An exposed β-sheet offers a binder two kinds of chemistry at once: nonpolar side chains that favor burial, and polar groups that need new partners if they lose their water. The target here, a cupin from the Terrabacteria group, presents such a surface, with valine, leucine and methionine alongside arginine and glutamate. The binder is a 91-residue minibinder. All structures and binding outcomes below are computed predictions, and none comes from an experiment.

Target sequence: MPPRRPHPGIETRRVDGQGMTLVEYRFDPAARFPVHHHPEEQVSVVTGGSVVFHVDGREVELQAGQMVRVAPHVPHGATAGPAGATMLNVLAPRRRGDVVYD

Starting binder sequence: MKFTIEIYEDENGDKYAIISSDKGVFEKDFKDGSIVIKLGKFSGENNDKLALLDLKLVMEALREQNGSPFTEENIKELVELYEKLLKERKK

Structure prediction before any mutation:
């Protein structure tokens, strides 16, 4: 399946299972995913570079190997650091719709 | 209920996840109602696999929480989904 490009500088690959969705992200340097929300619970792990997550009005910087959990419906966004980033998102239940931008 | 995951690294390069809730409801928690999980080190190769194993450990810890959508079945599914993702990269 070819990558999607939901925003400038961001590529994603998504695979759906029966009960969950896994999404791989690649961010160009400083690329930004705008603040949005969705009903699925999310755990994100940075696999390369760094990401500043905005989660519920707070910012937290994650280096490779670090994670953030986003509860259902919580507004969140992400900005890659100066070297770009890669990360994996797990979503449960399986994503069935688009995200809602704030 | 809000859960937070904080990662710290000790002086030897070992990484740990601290999973907390705003209600302190983890029964198997560290003394302040948090779960602490030792994660592996990233070695420079197969970082995605190491992140997947760490993610699986975090999902397992979250599964016991009321209202969590993570089930034993979907945690088992994670490895299969990752392998499918790798195949999609090669196309």
């Amino acid at each position: 399946m070819p990558p999607r490009r939901p925003h400038p500088g961001i590529e994603t690959r998504r695979v759906d299972g029966q009960g969950m969705t896994l999404v791989e992200y690649r961010f160009d340097p400083a690329a930004r995913f705008p603040v949005h929300h969705h009903p699925e619970e999310q755990v994100s792990v940075v696999t390369g570079g760094s990401v500043v997550f905005h989660v519920d009005g707070r910012e937290v910087e994650l280096q490779a190997g670090q994670m953030v959990r986003v509860a259902p419906h919580v507004p969140h966004g992400a900005t890659a650091g100066p070297a770009g980033a890669t990360m994996l998102n797990v979503l449960a239940p399986r994503r069935r719709g688009d995200v809602v931008y704030d | 209920m809000k859960f937070t995951i904080e990662i710290y690294e000790d002086e030897n390069g070992d990484k740990y996840a601290i999973i907390s809730s705003d209600k302190g409801v983890f029964e198997k928690d560290f003394k302040d109602g948090s779960i602490v999980i030792k994660l592996g080190k990233f070695s420079g190769e197969n970082n995605d696999k190491l992140a997947l194993l760490d993610l699986k450990l975090v999902m397992e810890a979250l599964r016991e929480q009321n209202g969590s959508p993570f089930t034993e079945e979907n945690i088992k599914e994670l490895v299969e989904l990752y392998e499918k993702l790798l195949k999609e990269r090669k196309k």

Each design is made from, and compared with, the best sequence so far, called the parent sequence. Replaced residues always belong to the binder.

The first design has glutamine in place of loop residue Phe70 and, in helix 2, serine in place of Glu77 and arginine in place of Glu88. The starting binder cannot be placed reliably on the target, so the old contacts are unknown. The design underperforms in silico. Its placement is also uncertain, leaving no structural explanation.

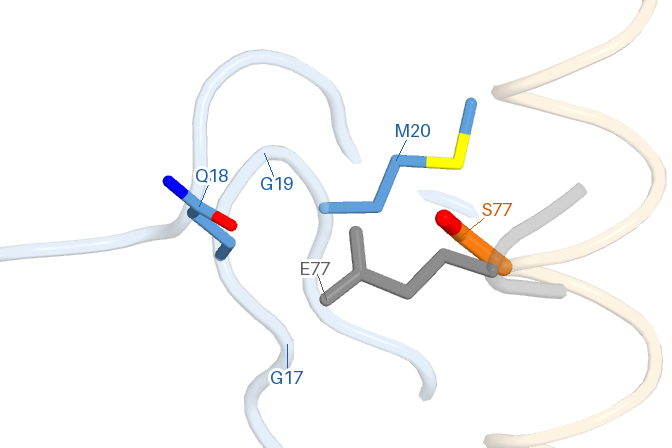
Serine (orange) in place of Glu77 (gray), with target Gly17, Gln18, Gly19 and Met20 in blue. Here and below, any dashes link polar atoms that lie close in one sampled model; some don't hold up in repeat predictions, and the text doesn't count them.

Methionine in place of Leu55 alters helix 1, again with no known old contacts. Predicted binding is essentially unchanged, and the replacement is not kept. The flexible methionine does take a defined position against target Val43, Ser44, Val45, Met67 and Val90, a mostly nonpolar patch.

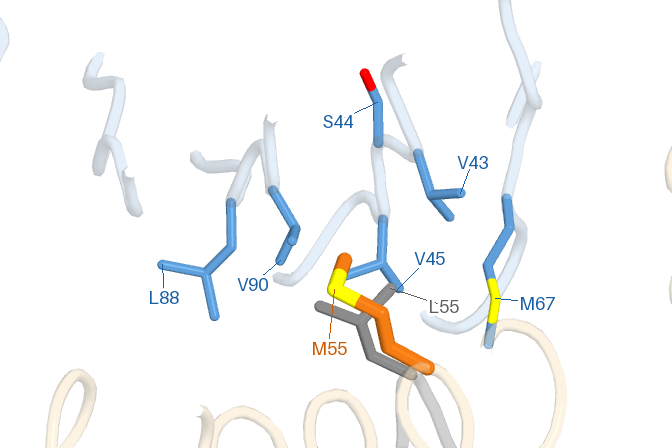
Methionine in place of Leu55, with target Val43, Val45, Met67 and Val90.

Helix 2 next receives glutamine in place of Asn74 and alanine in place of Leu85, whose partners are likewise undefined. This design is expected to be a weaker binder. No dependable binding geometry emerges to show why.

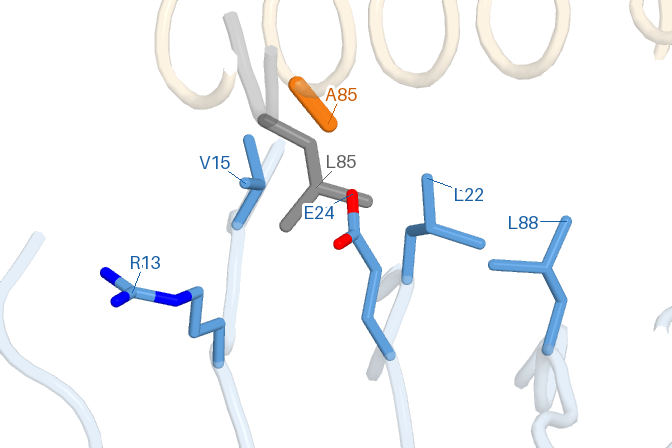
Alanine in place of Leu85, with target Val15, Leu22 and Glu24.

The same helix takes leucine in place of Asn74, histidine in place of Glu77 and tyrosine in place of Leu85. Predicted affinity decreases. The complex remains ill defined, and the loss cannot be assigned to any one replacement.

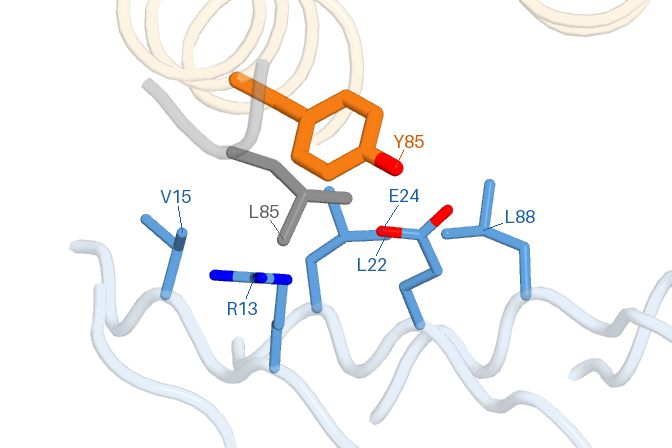
Tyrosine in place of Leu85, with target Val15, Leu22 and Glu24.

Valine in place of Ile37, in strand 3, comes with glycine in place of Asp54, in helix 1; neither old residue has known contacts. Predicted affinity increases greatly, and this becomes the parent sequence. The binder now settles on the target, with Gly54 grazing target Met67 and Val37 making no lasting contact. Removing a carboxylate beside a nonpolar patch may spare the cost of desolvating it, although neither replacement is tested alone.

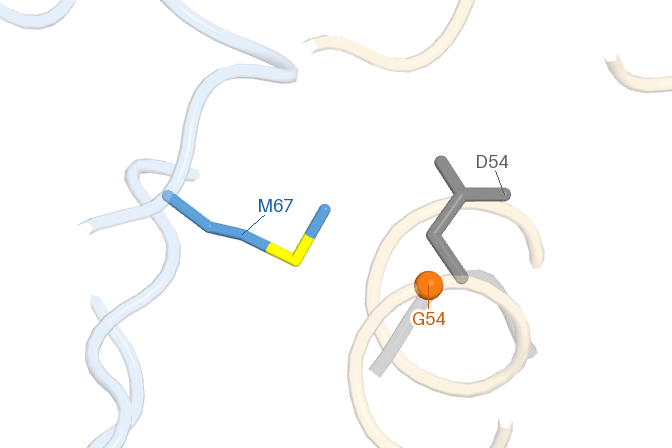
Glycine in place of Asp54, with target Met67.

The next design has tyrosine in place of Leu62, which lies against target Arg69 from helix 1, and isoleucine in place of Arg89, a helix 2 residue that touches target Arg13 and forms a salt bridge with target Glu24. Predicted binding is sharply reduced. The binder loses its defined placement, perhaps because isoleucine cannot pair with a carboxylate, or because tyrosine is too bulky.

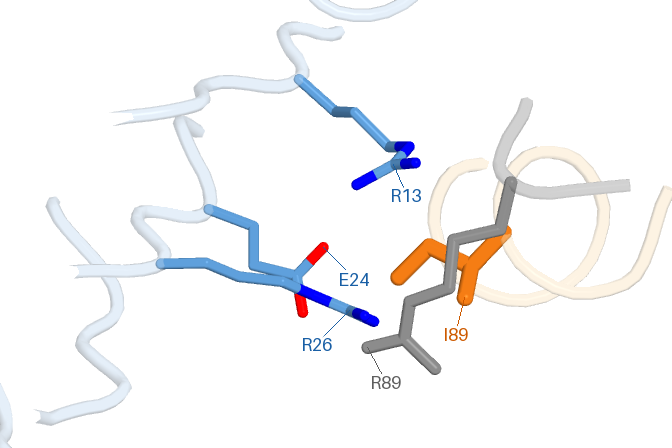
Isoleucine in place of Arg89, with target Arg13, Glu24 and Arg26.

Lysine in place of Glu64 reverses a charge on helix 1, at a position without persistent target contact. The design outperforms the parent sequence in silico and succeeds it. Lysine finds no steady partner either, so contacts do not explain the gain; an electrostatic effect is possible.

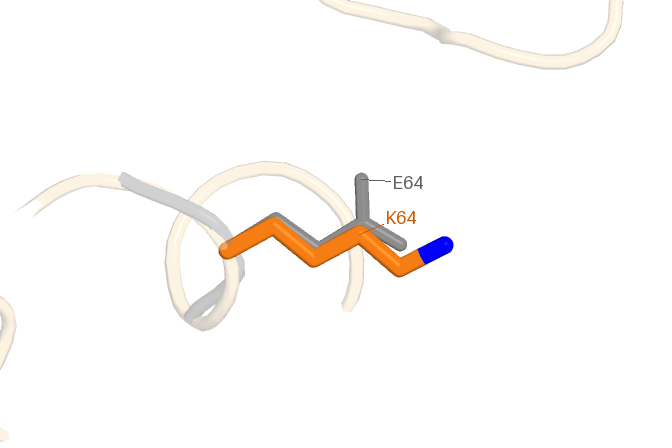
Lysine in place of Glu64, with no target residue near enough to show.

Proline in place of Gly54, which brushes target Met67, is combined with two replacements off the interface: aspartate in place of loop residue Phe30 and methionine in place of Glu83 in helix 2. The set is predicted to be very harmful. Binder Glu77 reaches target Met20, but binder Leu55 loses target Val45 and Leu88, and binder Met1 no longer rests against target Arg69. Proline may distort helix 1, or losing Phe30 may weaken the fold.

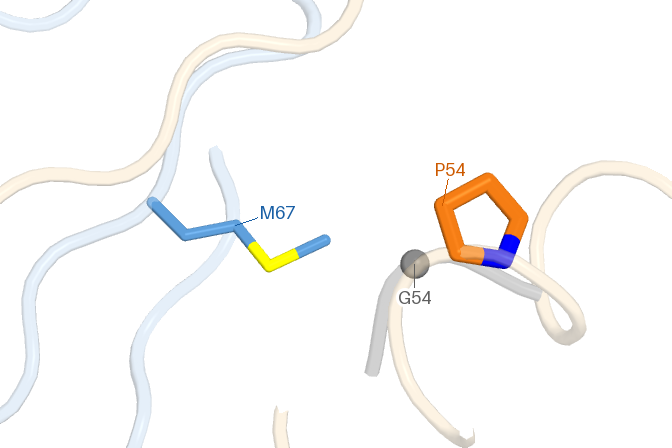
Proline in place of Gly54, with target Met67.

Methionine in place of Leu55 returns, with valine in place of Leu81 and glutamine in place of Arg89 in helix 2. Leu55 covers target Val43, Val45, Leu88 and Val90; Leu81 covers target Val15, Gly17, Met20 and Leu22; Arg89 pairs with target Glu24. Predicted affinity decreases. Met55 trades target Val43 for Asn89, Val81 loses target Gly17, and the salt bridge becomes a hydrogen bond. Looser packing and the missing charge could both contribute.

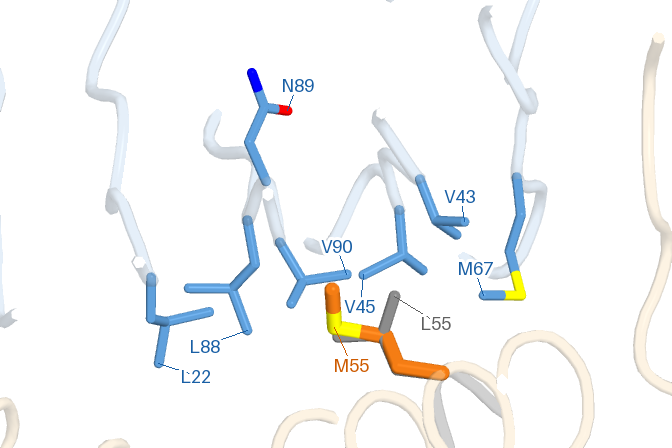
Methionine in place of Leu55, with target Val43, Val45, Leu88, Asn89 and Val90.

Glutamate in place of Lys84 changes a helix 2 residue that leans on target Val15. The design underperforms in silico. That contact survives, while binder Tyr82 parts from target Leu88. Repulsion from nearby target Asp16 is a plausible cause.

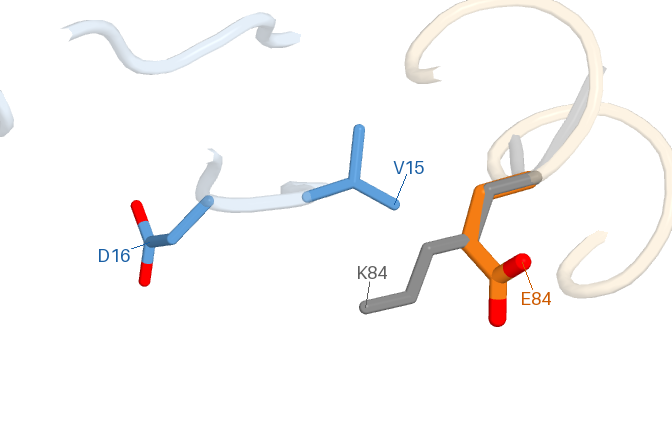
Glutamate in place of Lys84, with target Val15 and Asp16.

The loop between the helices receives aspartate in place of Gly67 and leucine in place of Pro69, and helix 2 receives methionine in place of Tyr82. Gly67 has no regular partner, Pro69 touches target Glu41, Ala92 and Pro93, and Tyr82 touches target Leu22 and Leu88. This design is expected to be a stronger binder, and all three replacements are carried forward. Leu69 makes a backbone hydrogen bond to target Glu41 and lies against it and target Pro72 and Ala92. Asp67 skims target Glu41 and Arg69, Met82 keeps target Leu88, and binder Glu77 and Leu78 reach target Met20. Leucine has the backbone NH that proline lacks, which may explain the gain, though its share is not isolated.

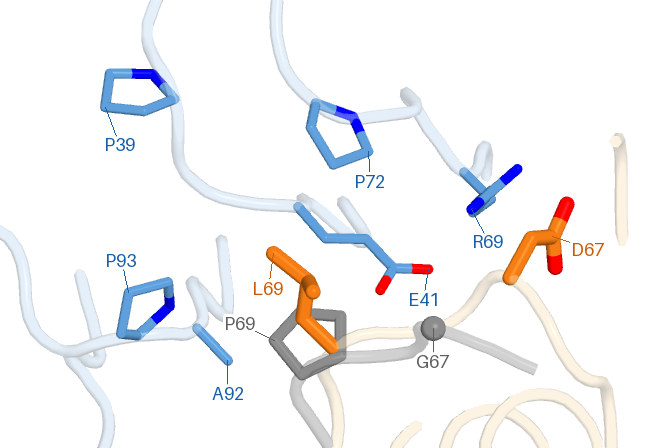
Leucine in place of Pro69 and aspartate in place of Gly67, with target Glu41, Arg69, Pro72 and Ala92.

Lysine in place of Ile7 (strand 1), valine in place of Ile35 (strand 3) and valine in place of Asn66 (loop) all alter residues without stable target contacts. Predicted binding is reduced. Val66 only just reaches target Arg69, and binder Met59 loses target Val90. A charge at a formerly nonpolar strand position might unsettle the binder's fold.

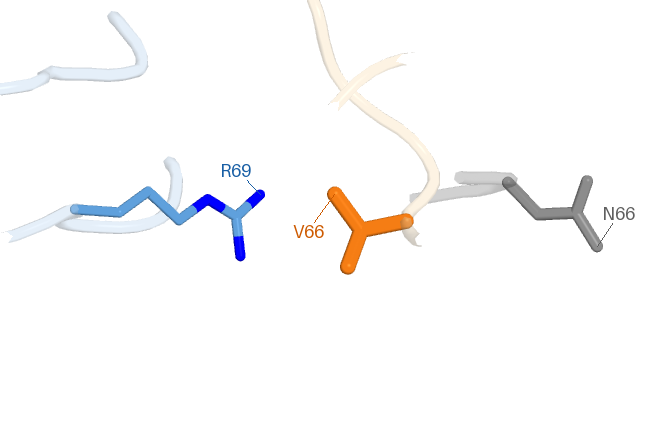
Valine in place of Asn66, with target Arg69 and the old binder superposed on the new pose.

Phenylalanine in place of Val58 enlarges a helix 1 side chain that sits on target Val43 and Met67. Predicted affinity decreases steeply. The ring keeps both contacts and adds target Arg69, but binder Met59 loses target Met20, suggesting that the bulk displaces the helix.

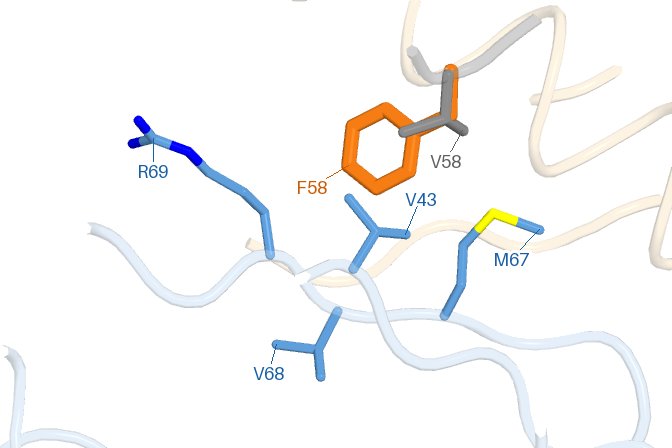
Phenylalanine in place of Val58, with target Val43, Met67, Val68 and Arg69.

Another design pairs phenylalanine in place of Val58, over that same patch, with valine in place of the noncontacting Ile35. It underperforms the parent sequence in silico, though less severely than phenylalanine alone. The ring now also meets target Val68, while binder Met59 loses target Val90. Crowding again seems likely; the contacts do not explain the milder loss.

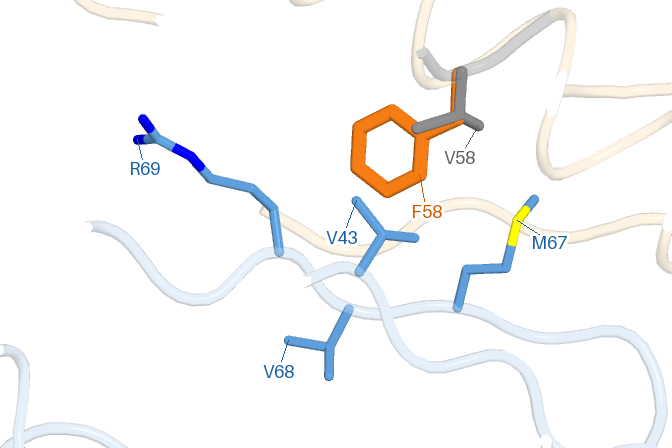
Phenylalanine in place of Val58 in the paired design, with target Val43, Met67, Val68 and Arg69.

Leucine in place of Ile5 alters a strand 1 residue that shares a backbone hydrogen bond with target Gly65 and touches target Met67. The replacement is predicted to be harmful. The backbone bond persists and binder Thr4 gains a hydrogen bond to target Gln66, but the Met67 contact disappears. The β-branched isoleucine probably suits both the strand and this packing better.

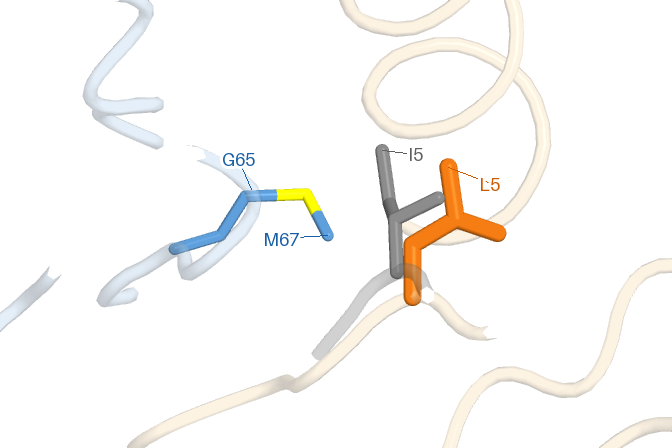
Leucine in place of Ile5, with target Gly65 and Met67.

Leucine in place of Met1 changes the start of that strand, whose backbone pairs with that of target Arg69. The result is expected to be a weaker binder. The pairing remains and binder Lys84 regains target Val15, so the contacts offer no clear reason.

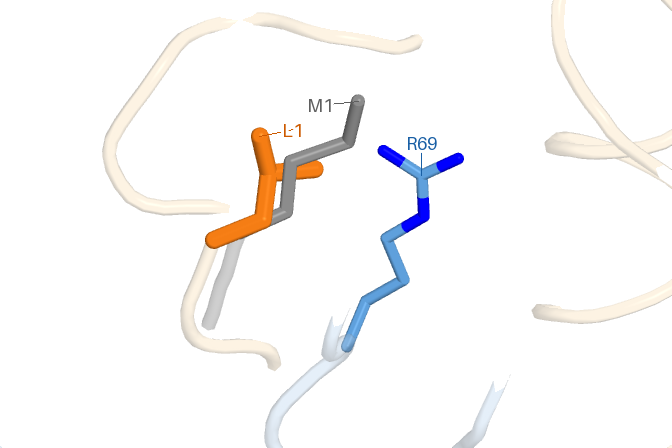
Leucine in place of binder Met1, with target Arg69.

Proline in place of Ala51, which meets target Val45 from helix 1, accompanies asparagine in place of Arg89, the partner of target Glu24. Predicted binding is greatly reduced. Pro51 touches target Val45 and Thr47, but binder Asn47 loses its hydrogen bond to the latter's backbone. Binder Asn89 hydrogen-bonds to target Arg13 and Glu24 without a salt bridge. Helix strain, the lost charge or both may be responsible.

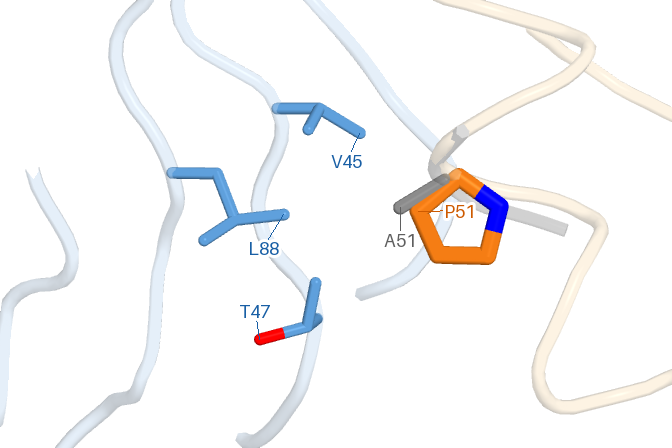
Proline in place of Ala51, with target Val45, Thr47 and Leu88.

The best design overall carries Val37, Gly54, Lys64, Asp67, Leu69 and Met82. It far outperforms the starting binder in silico and has a confidently modelled interface.

Final binder sequence: MKFTIEIYEDENGDKYAIISSDKGVFEKDFKDGSIVVKLGKFSGENNDKLALLGLKLVMEALRKQNDSLFTEENIKELVELMEKLLKERKK

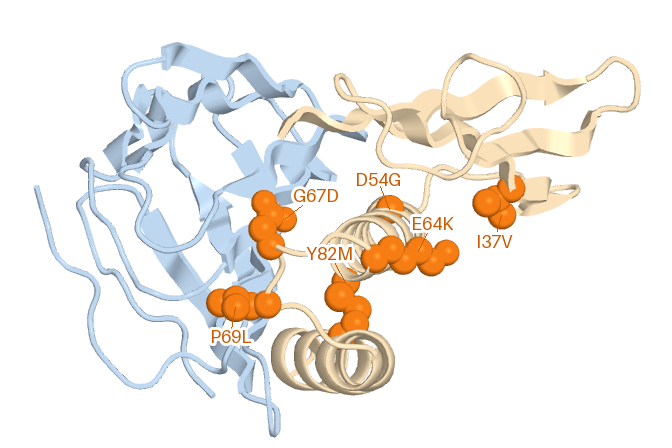
The final complex, with the target pale blue, the binder pale orange and side chains that differ from the start as orange spheres.

The predictions favor a binder that pairs with the edge of the target's sheet and covers its nonpolar face. Binder Met1, Phe3 and Ile5 make backbone hydrogen bonds with target Arg69, Met67 and Gly65, and Met1 and Ile5 are each preferred to leucine. Helix 1 covers target Val43, Val45, Met67 and Val90 with small residues at 51 and 54, leucine or a similar side chain at 55, and a compact valine at 58. In the loop, Leu69 offers a backbone hydrogen bond to target Glu41, and Phe70 lies over target Val43 and Val90. Helix 2 sets nonpolar residues 78, 81, 82 and 85 against target Met20, Leu22 and Leu88, while Arg89 pairs with target Glu24. Lysine is favored over glutamate at binder positions 64 and 84.

The predictions disfavor phenylalanine at binder position 58. With less certainty, because these features are only changed in combination, they also disfavor aspartate at 54, proline within helix 1 and loss of the positive charge at 89.